Reading a nanobody interface, mutation by mutation

The starting design is a 119-residue nanobody set against a largely helical face of a cyanobacterial metal-binding protein. All structures and binding outcomes here are computed, not measured.

Target: MAQHVLIVCEACGSDKKTPGDTPGKRLMRQLQVLHQQWPRRAELDLETTGCLCVCDRPCAIAFVGTHKPSFLFGDLSPETSAEDLLIAAELYLDKADGMVPAYDLPLPLRSRRIARIPAAP

Starting binder: QVQLQESGGGLVQAGGSLRLSCAASGITISDYMVAWYRQTPGKQRERIAIIYHSGSIYYVDSVKGRFTISRDDAKNTMYLQMNSLIPEDTAVYYCNLYRIGEGRITDFWGRGTQVTVSS

Folding the sequences together gives this model.
């Protein structure tokens, strides 16, 4: 069982109900293509959720790790963000405390981090 | 034909220094993140240093402060400066080019160079 997960919202946005091919589902497909090739794939699970409560900033994802802060990203492109997200995942895995400075992130993600949720005590 | 060739390995006494080089041919390293890995017998290859596309550098704790990764894109070469060596640094060292793009993950590996640190 991986201690880290990247969670992709399938249903963010009140106006973004498309049958069977939501922006989040498209993003997840691209992540899955990269993940299956990724040597570190056993260190990170990919999961979906129905809602991350960021209804007007799709696509939204969260990084969650054992004893690490969680990070919420929004306004992600379903077509172009998967590559940058996997690089961000490597940074998240590599930082023992999970604290990824903005300047380490791929440039398109630096303005897309919405929240940091501290690790439970 | 892509080739990565490590050099600069060898035998060194504890406390000494080595500088590893990795020259690339058949590929332009500027399009890639660069990394060094090492492997001891019976263990899996461990990435010990990487330069990300942003230019940010990460080191594993066991080498931080002692090793320095660098790249010279004009010479199509990457380096690992290894200072204050200890016997635990004995391993085969591999250079690696790494890229995530165009729907795929691409990496290339050198053949490895042995570093042996004697007490």
């Amino acid at each position: 069982m991986a201690q880290h997960v990247l969670i992709v919202c399938e249903a963010c946005g009140s106006d973004k109900k498309t049958p069977g091919d939501t922006p989040g589902k498209r993003l997840m497909r691209q992540l899955q293509v990269l993940h299956q090739q990724w040597p570190r794939r056993a260190e990170l699970d990919l999961e979906t959720t129905g809602c991350l409560c960021v209804c007007d900033r799709p696509c939204a994802i969260a990084f969650v790790g054992t004893h690490k802060p969680s990070f919420l990203f929004g306004d992600l492109s379903p077509e172009t963000s998967a590559e940058d997200l996997l690089i961000a995942a490597e940074l998240y895995l590599d930082k023992a405390d999970g604290m990824v400075p903005a300047y380490d992130l791929p440039l398109p993600l630096r303005s897309r981090r919405i929240a940091r949720i501290p690790a439970a005590p | 034909q892509v080739q990565l060739q490590e050099s600069g390995g060898g035998l060194v006494q504890a406390g000494g220094s080595l500088r590893l080089s990795c020259a690339a041919s058949g590929i332009t390293i500027s399009d890639y993140m660069v990394a060094w890995y090492r492997q001891t017998p019976g263990k899996q290859r461990e990435r010990i240093a990487i330069i990300y596309h942003s230019g940010s550098i990460y080191y594993v704790d066991s080498v931080k402060g002692r090793f320095t990764i660098s790249r010279d894109d004009a010479k199509n070469t990457m380096y690992l400066q290894m200072n204050s060596l200890i016997p635990e640094d004995t391993a085969v060292y591999y250079c690696n080019l790494y890229r995530i793009g165009e729907g795929r993950i691409t990496d290339f590996w050198g053949r490895g160079t042995q570093v042996t640190v004697s007490s």

Numbering runs sequentially along each chain, without an antibody scheme. The binder's CDR3 (Y98 to I105) lies across target residues L34, Q37, W38, E83, L86 and E90. Its CDR2 (Y52, S56, Y58) meets the target's L91, D94 and D104. M33 in CDR1 rests on target I87, while framework R47 forms salt bridges with target E90 and D94, close to the like-charged R40.

Every mutation is in the binder, and the residues it contacts are the target's. Each mutant is built on and compared with the current lead, initially the starting design.

Y52 packs on L91 and hydrogen-bonds to D94, while G101 grazes E83. Say we introduce Y52F and G101N. Gain, loss, or no real change in binding?

Result: A large predicted loss, with no reliable pose. Phenylalanine lacks the hydroxyl that reaches D94, though either mutation could be responsible.

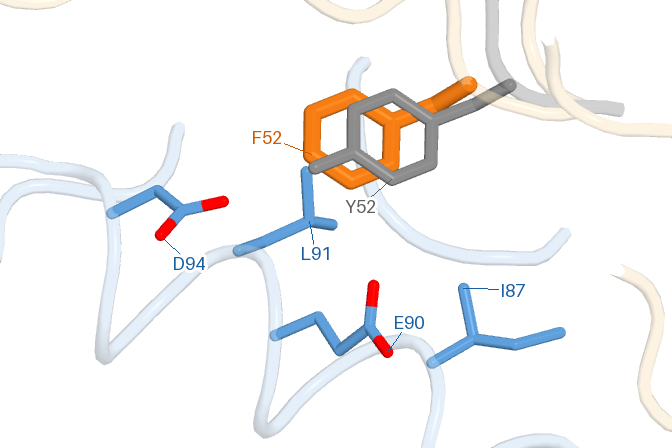
Y52F near target I87, E90, L91 and D94, with the old side chain gray, the new one orange and target residues blue. In every panel, a dashed line is a polar contact in that particular model; the text goes by what most predictions agree on, which may be fewer bonds.

E102 hydrogen-bonds through its backbone to E83, and G103 likewise to Q37 and E83. Do E102N and G103L tighten or loosen the complex?

Result: They tighten the modelled complex, and this mutant becomes the current lead. The backbone bonds survive, and L103 adds packing on Q30 and L34. Extra nonpolar contact and one less negative charge near E83 may both help.

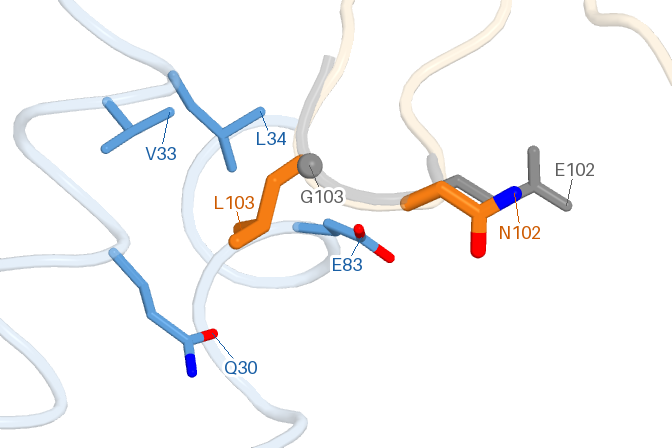
G103L and E102N with target Q30, V33, L34 and E83.

Y98 hydrogen-bonds to W38 and E90 and packs on the latter. Would Y98Q lose grip on the target?

Result: Yes, its predicted grip loosens sharply, leaving no dependable pose. Glutamine can hydrogen-bond but probably lacks tyrosine's reach and rigid packing surface.

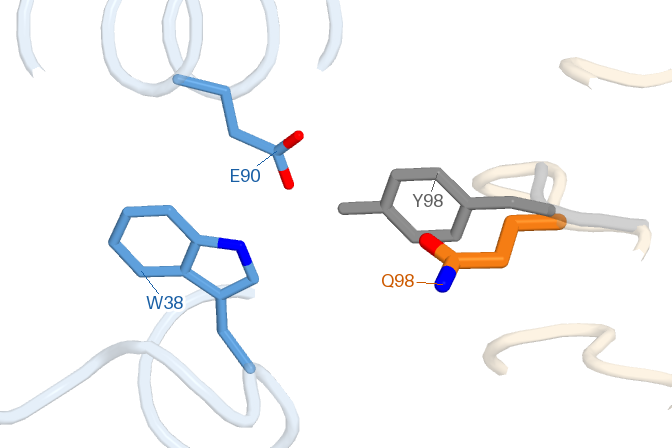
Y98Q overlaid on the lead's pose, near target W38 and E90.

Y52 now packs on I87, E90 and L91 and bonds to D94, which Y58 also touches. Say we make Y52T and Y58D. Gain, loss, or neither?

Result: A predicted loss. Neither new residue holds a steady contact. Binder H53 picks up I87, D104 and P106, but M33 leaves I87 and R47 loses its bridge to E90. Both replacements may be too short, and aspartate likely repels D94.

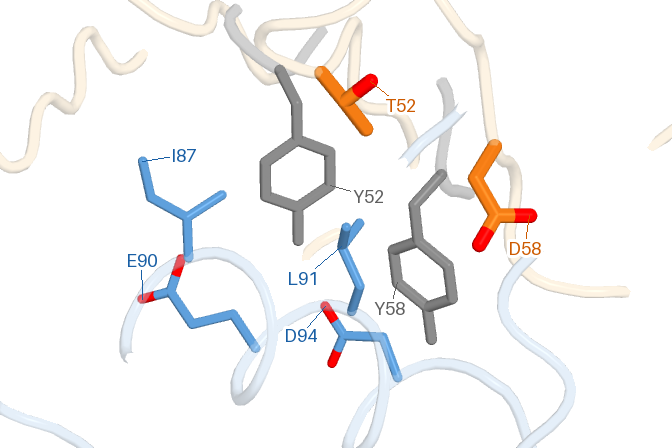
Y52T and Y58D with target I87, E90, L91 and D94.

I100 packs on L34, E83 and L86, and N102's backbone bonds to E83. Do I100L and N102E tighten or loosen the complex?

Result: They loosen it greatly in the model, which finds no convincing pose. The starting design docks with E102, so leucine's different branching is a suspect, though it is not tested alone.

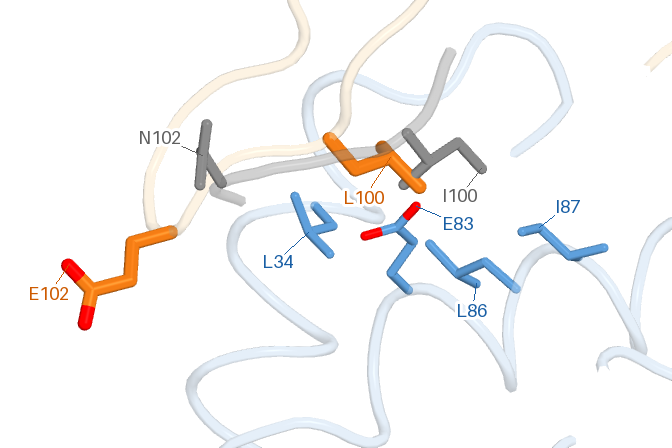
I100L and N102E with target L34, E83, L86 and I87.

I105 packs on Q37 and W38, with a backbone bond to Q37, and Y52 spans I87 to D94. Would Y52R with I105A lose grip?

Result: Yes, predicted grip falls steeply, and the pose is uncertain. Arginine's charge might suit the nearby acids, but the pair removes both a ring and a bulky nonpolar group.

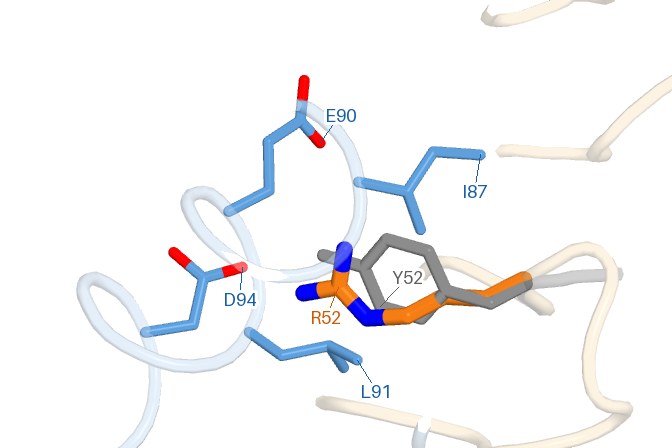
Y52R overlaid on the lead's pose, near target I87, E90, L91 and D94.

Y58 rests on D94, and Y98 bonds to W38 and E90. Say we try Y58K and Y98L. Gain, loss, or neither?

Result: A large predicted loss, without a trustworthy pose. Leucine cannot make Y98's side-chain hydrogen bonds, which may suffice to explain this, so lysine's effect remains unknown.

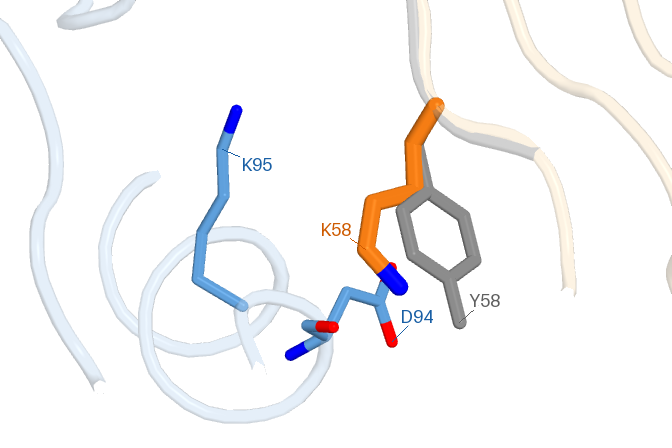
Y58K overlaid on the lead's pose, near target D94 and K95.

S56 packs on and hydrogen-bonds to D104, while Y52 touches I87, E90, L91 and D94. Do Y52F and S56D tighten or loosen the complex?

Result: They loosen the modelled complex considerably. F52 retains only I87, D56 pairs with R110, and Y58 moves from D94 to D104. Losing the hydroxyl and placing an acid near D104 may push the binder out of position.

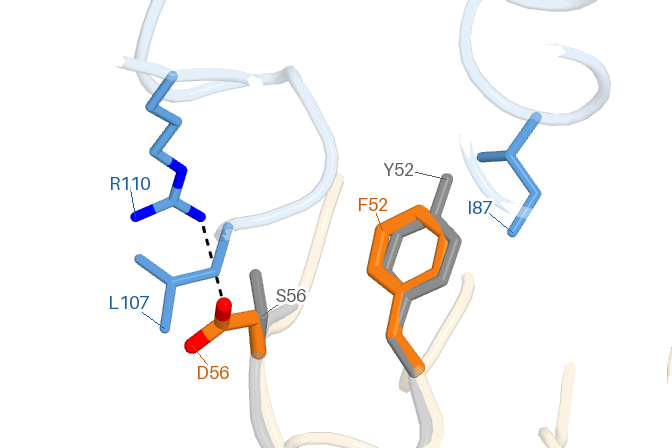
Y52F and S56D with target I87, L107 and R110, the old binder overlaid on the new pose.

Y52 holds those same contacts, and I100 sits against L34, E83 and L86. Would Y52W with I100Y lose grip?

Result: Yes, by a wide predicted margin. W52 keeps the packing but not the D94 bond. Y100 adds I87 and a bond to E90, yet Y98 stops packing on E90 and N102 loses E83. The larger rings may crowd their neighbors.

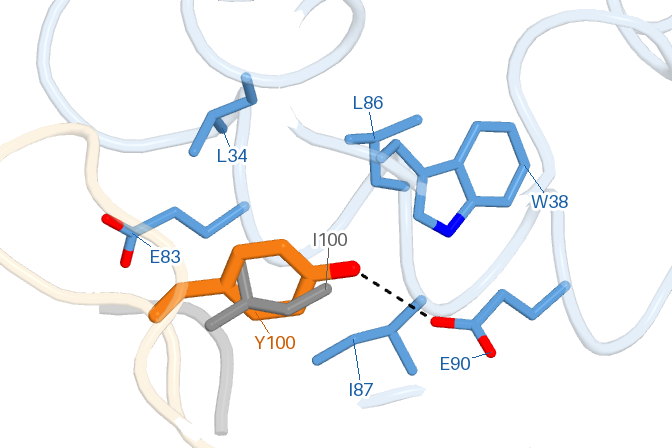
I100Y with target L34, W38, E83, L86, I87 and E90.

S56 bonds to D104, and Y58 packs on D94. Say we introduce S56L and Y58R. Gain, loss, or neither?

Result: A predicted gain, making this the current lead. L56 packs on L91 and D104, and R58 forms a salt bridge with D104. Y52 now bonds to E90, and I100 reaches I87. The pair seems to match both the nonpolar patch and the acid beside it.

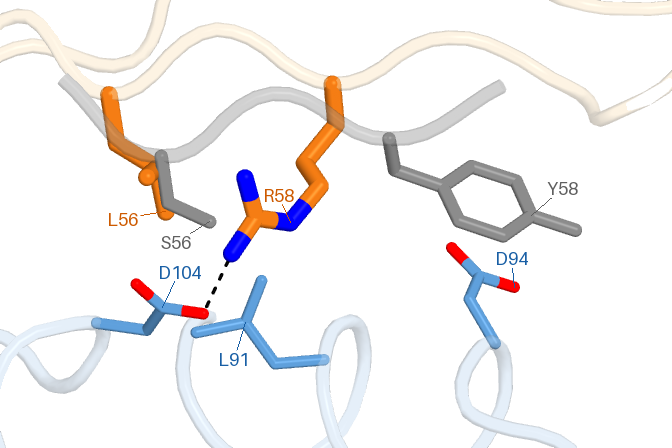
S56L and Y58R with target L91, D94 and D104.

I100 now touches L34, E83, L86 and I87. Does I100E tighten or loosen the complex?

Result: It loosens it drastically in the prediction, and no credible pose emerges. A carboxylate probably fits poorly among nonpolar side chains and next to E83.

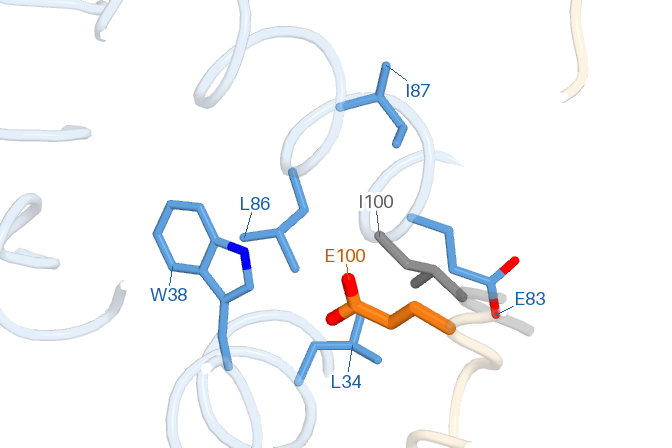
I100E overlaid on the lead's pose, near target L34, W38, E83, L86 and I87.

I105 packs on L34, Q37 and W38, with its backbone bonded to Q37. Would I105M lose grip?

Result: Yes, its predicted grip loosens. Methionine keeps Q37 and W38 but trades L34 for L86, and Y98 stops packing on E90. Compact, branched isoleucine apparently fits better.

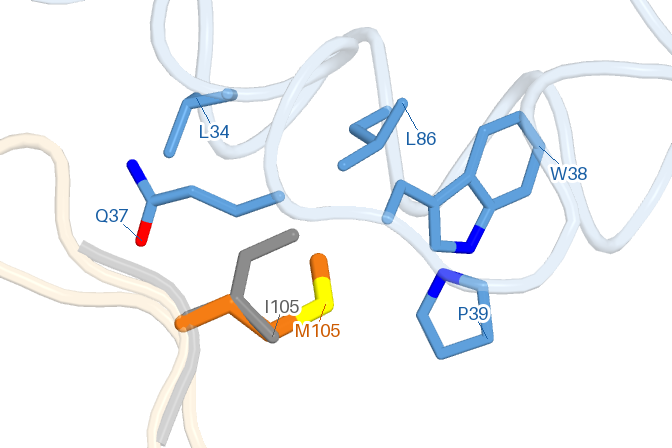
I105M with target L34, Q37, W38, P39 and L86.

Y52 packs on I87 and L91 and bonds to E90, while L56 covers L91 and D104. Say we make Y52K and L56V. Gain, loss, or neither?

Result: A large predicted loss, with the pose unresolved. Both mutations probably reduce the nonpolar cover over L91.

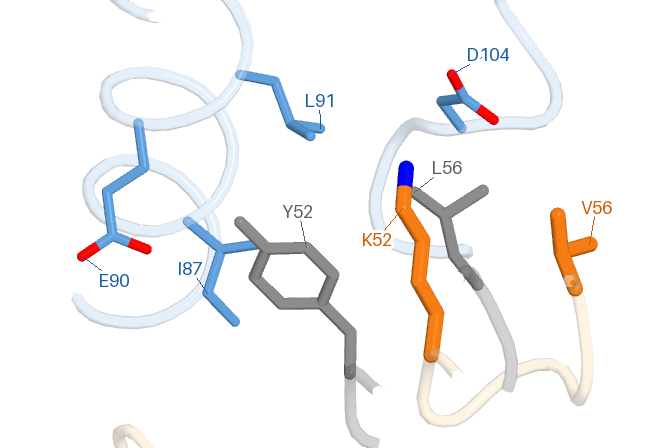
Y52K and L56V with target I87, E90, L91 and D104.

L56 lies on L91 and D104, and the binder's R104 brushes L34 and Q37. Do L56Y and R104H tighten or loosen the complex?

Result: They loosen the modelled complex. Y56 adds K95, binder S54 bonds to the D104 backbone, and H104 remains peripheral. However, R58 gives up its D104 salt bridge to pack on D94. The ring may displace it, and losing R104's charge could also matter.

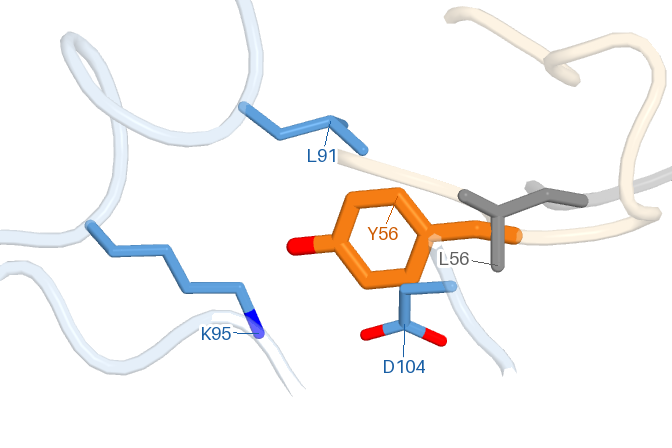
L56Y with target L91, K95 and D104.

R58 bridges to D104, and Y98 packs on and bonds to E90. Would R58F with Y98F lose grip?

Result: Yes, predicted grip weakens. F58 packs on D94, while F98 only skims W38, P39 and E90. Y52 switches its bond from E90 to D94 and leaves I87, and L56 leaves L91. These rings presumably cannot replace the lost charge and hydroxyl.

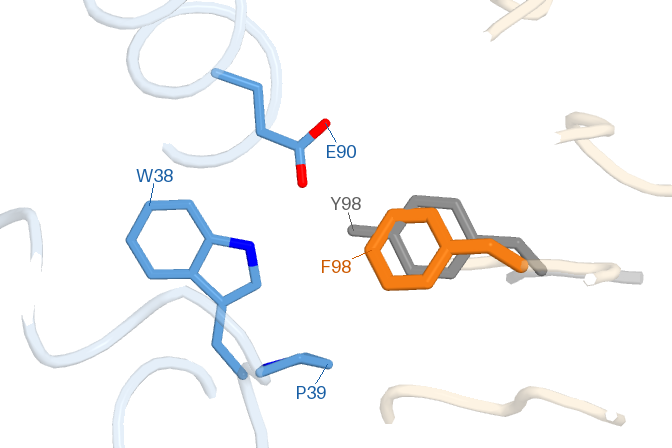
Y98F with target W38, P39 and E90.

G101 makes only glancing contact with E83. Say we introduce G101K. Gain, loss, or neither?

Result: A predicted gain, and this mutant becomes the current lead. K101 also only grazes E83, so the contacts do not explain it. Longer-range attraction to this acidic surface is one possibility.

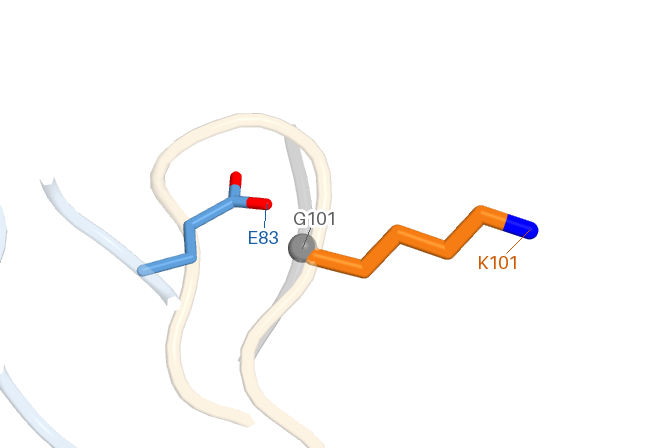
G101K near target E83.

The best design overall carries S56L, Y58R, G101K, E102N and G103L. Its interface is confidently modelled, and its predicted binding is far better than the starting design's.

Final binder: QVQLQESGGGLVQAGGSLRLSCAASGITISDYMVAWYRQTPGKQRERIAIIYHSGLIRYVDSVKGRFTISRDDAKNTMYLQMNSLIPEDTAVYYCNLYRIKNLRITDFWGRGTQVTVSS

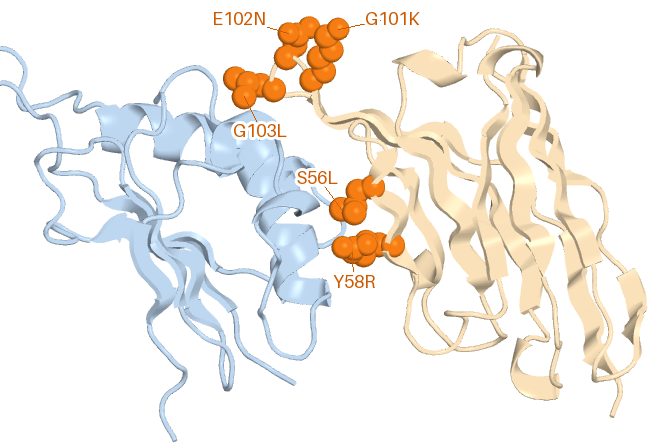
The final complex, target pale blue and binder pale orange, with side chains that differ from the start as orange spheres.

The predictions favor nonpolar cover for the target's L34, W38, L86, I87 and L91: isoleucine at binder positions 100 and 105, leucine at 56 and 103, and M33. They favor tyrosine at 52 and 98, each able to pack and hydrogen-bond to target E90, although position 52 is never changed alone. Around these, they favor CDR3 backbone bonds to target Q37 and E83, and positive charge toward the acids, with R47 at E90 and D94, R58 at D104, and K101 near E83. They disfavor replacing either tyrosine, reshaping the two isoleucines, and adding negative charge at position 100 or, less certainly, at 56, 58 and 102.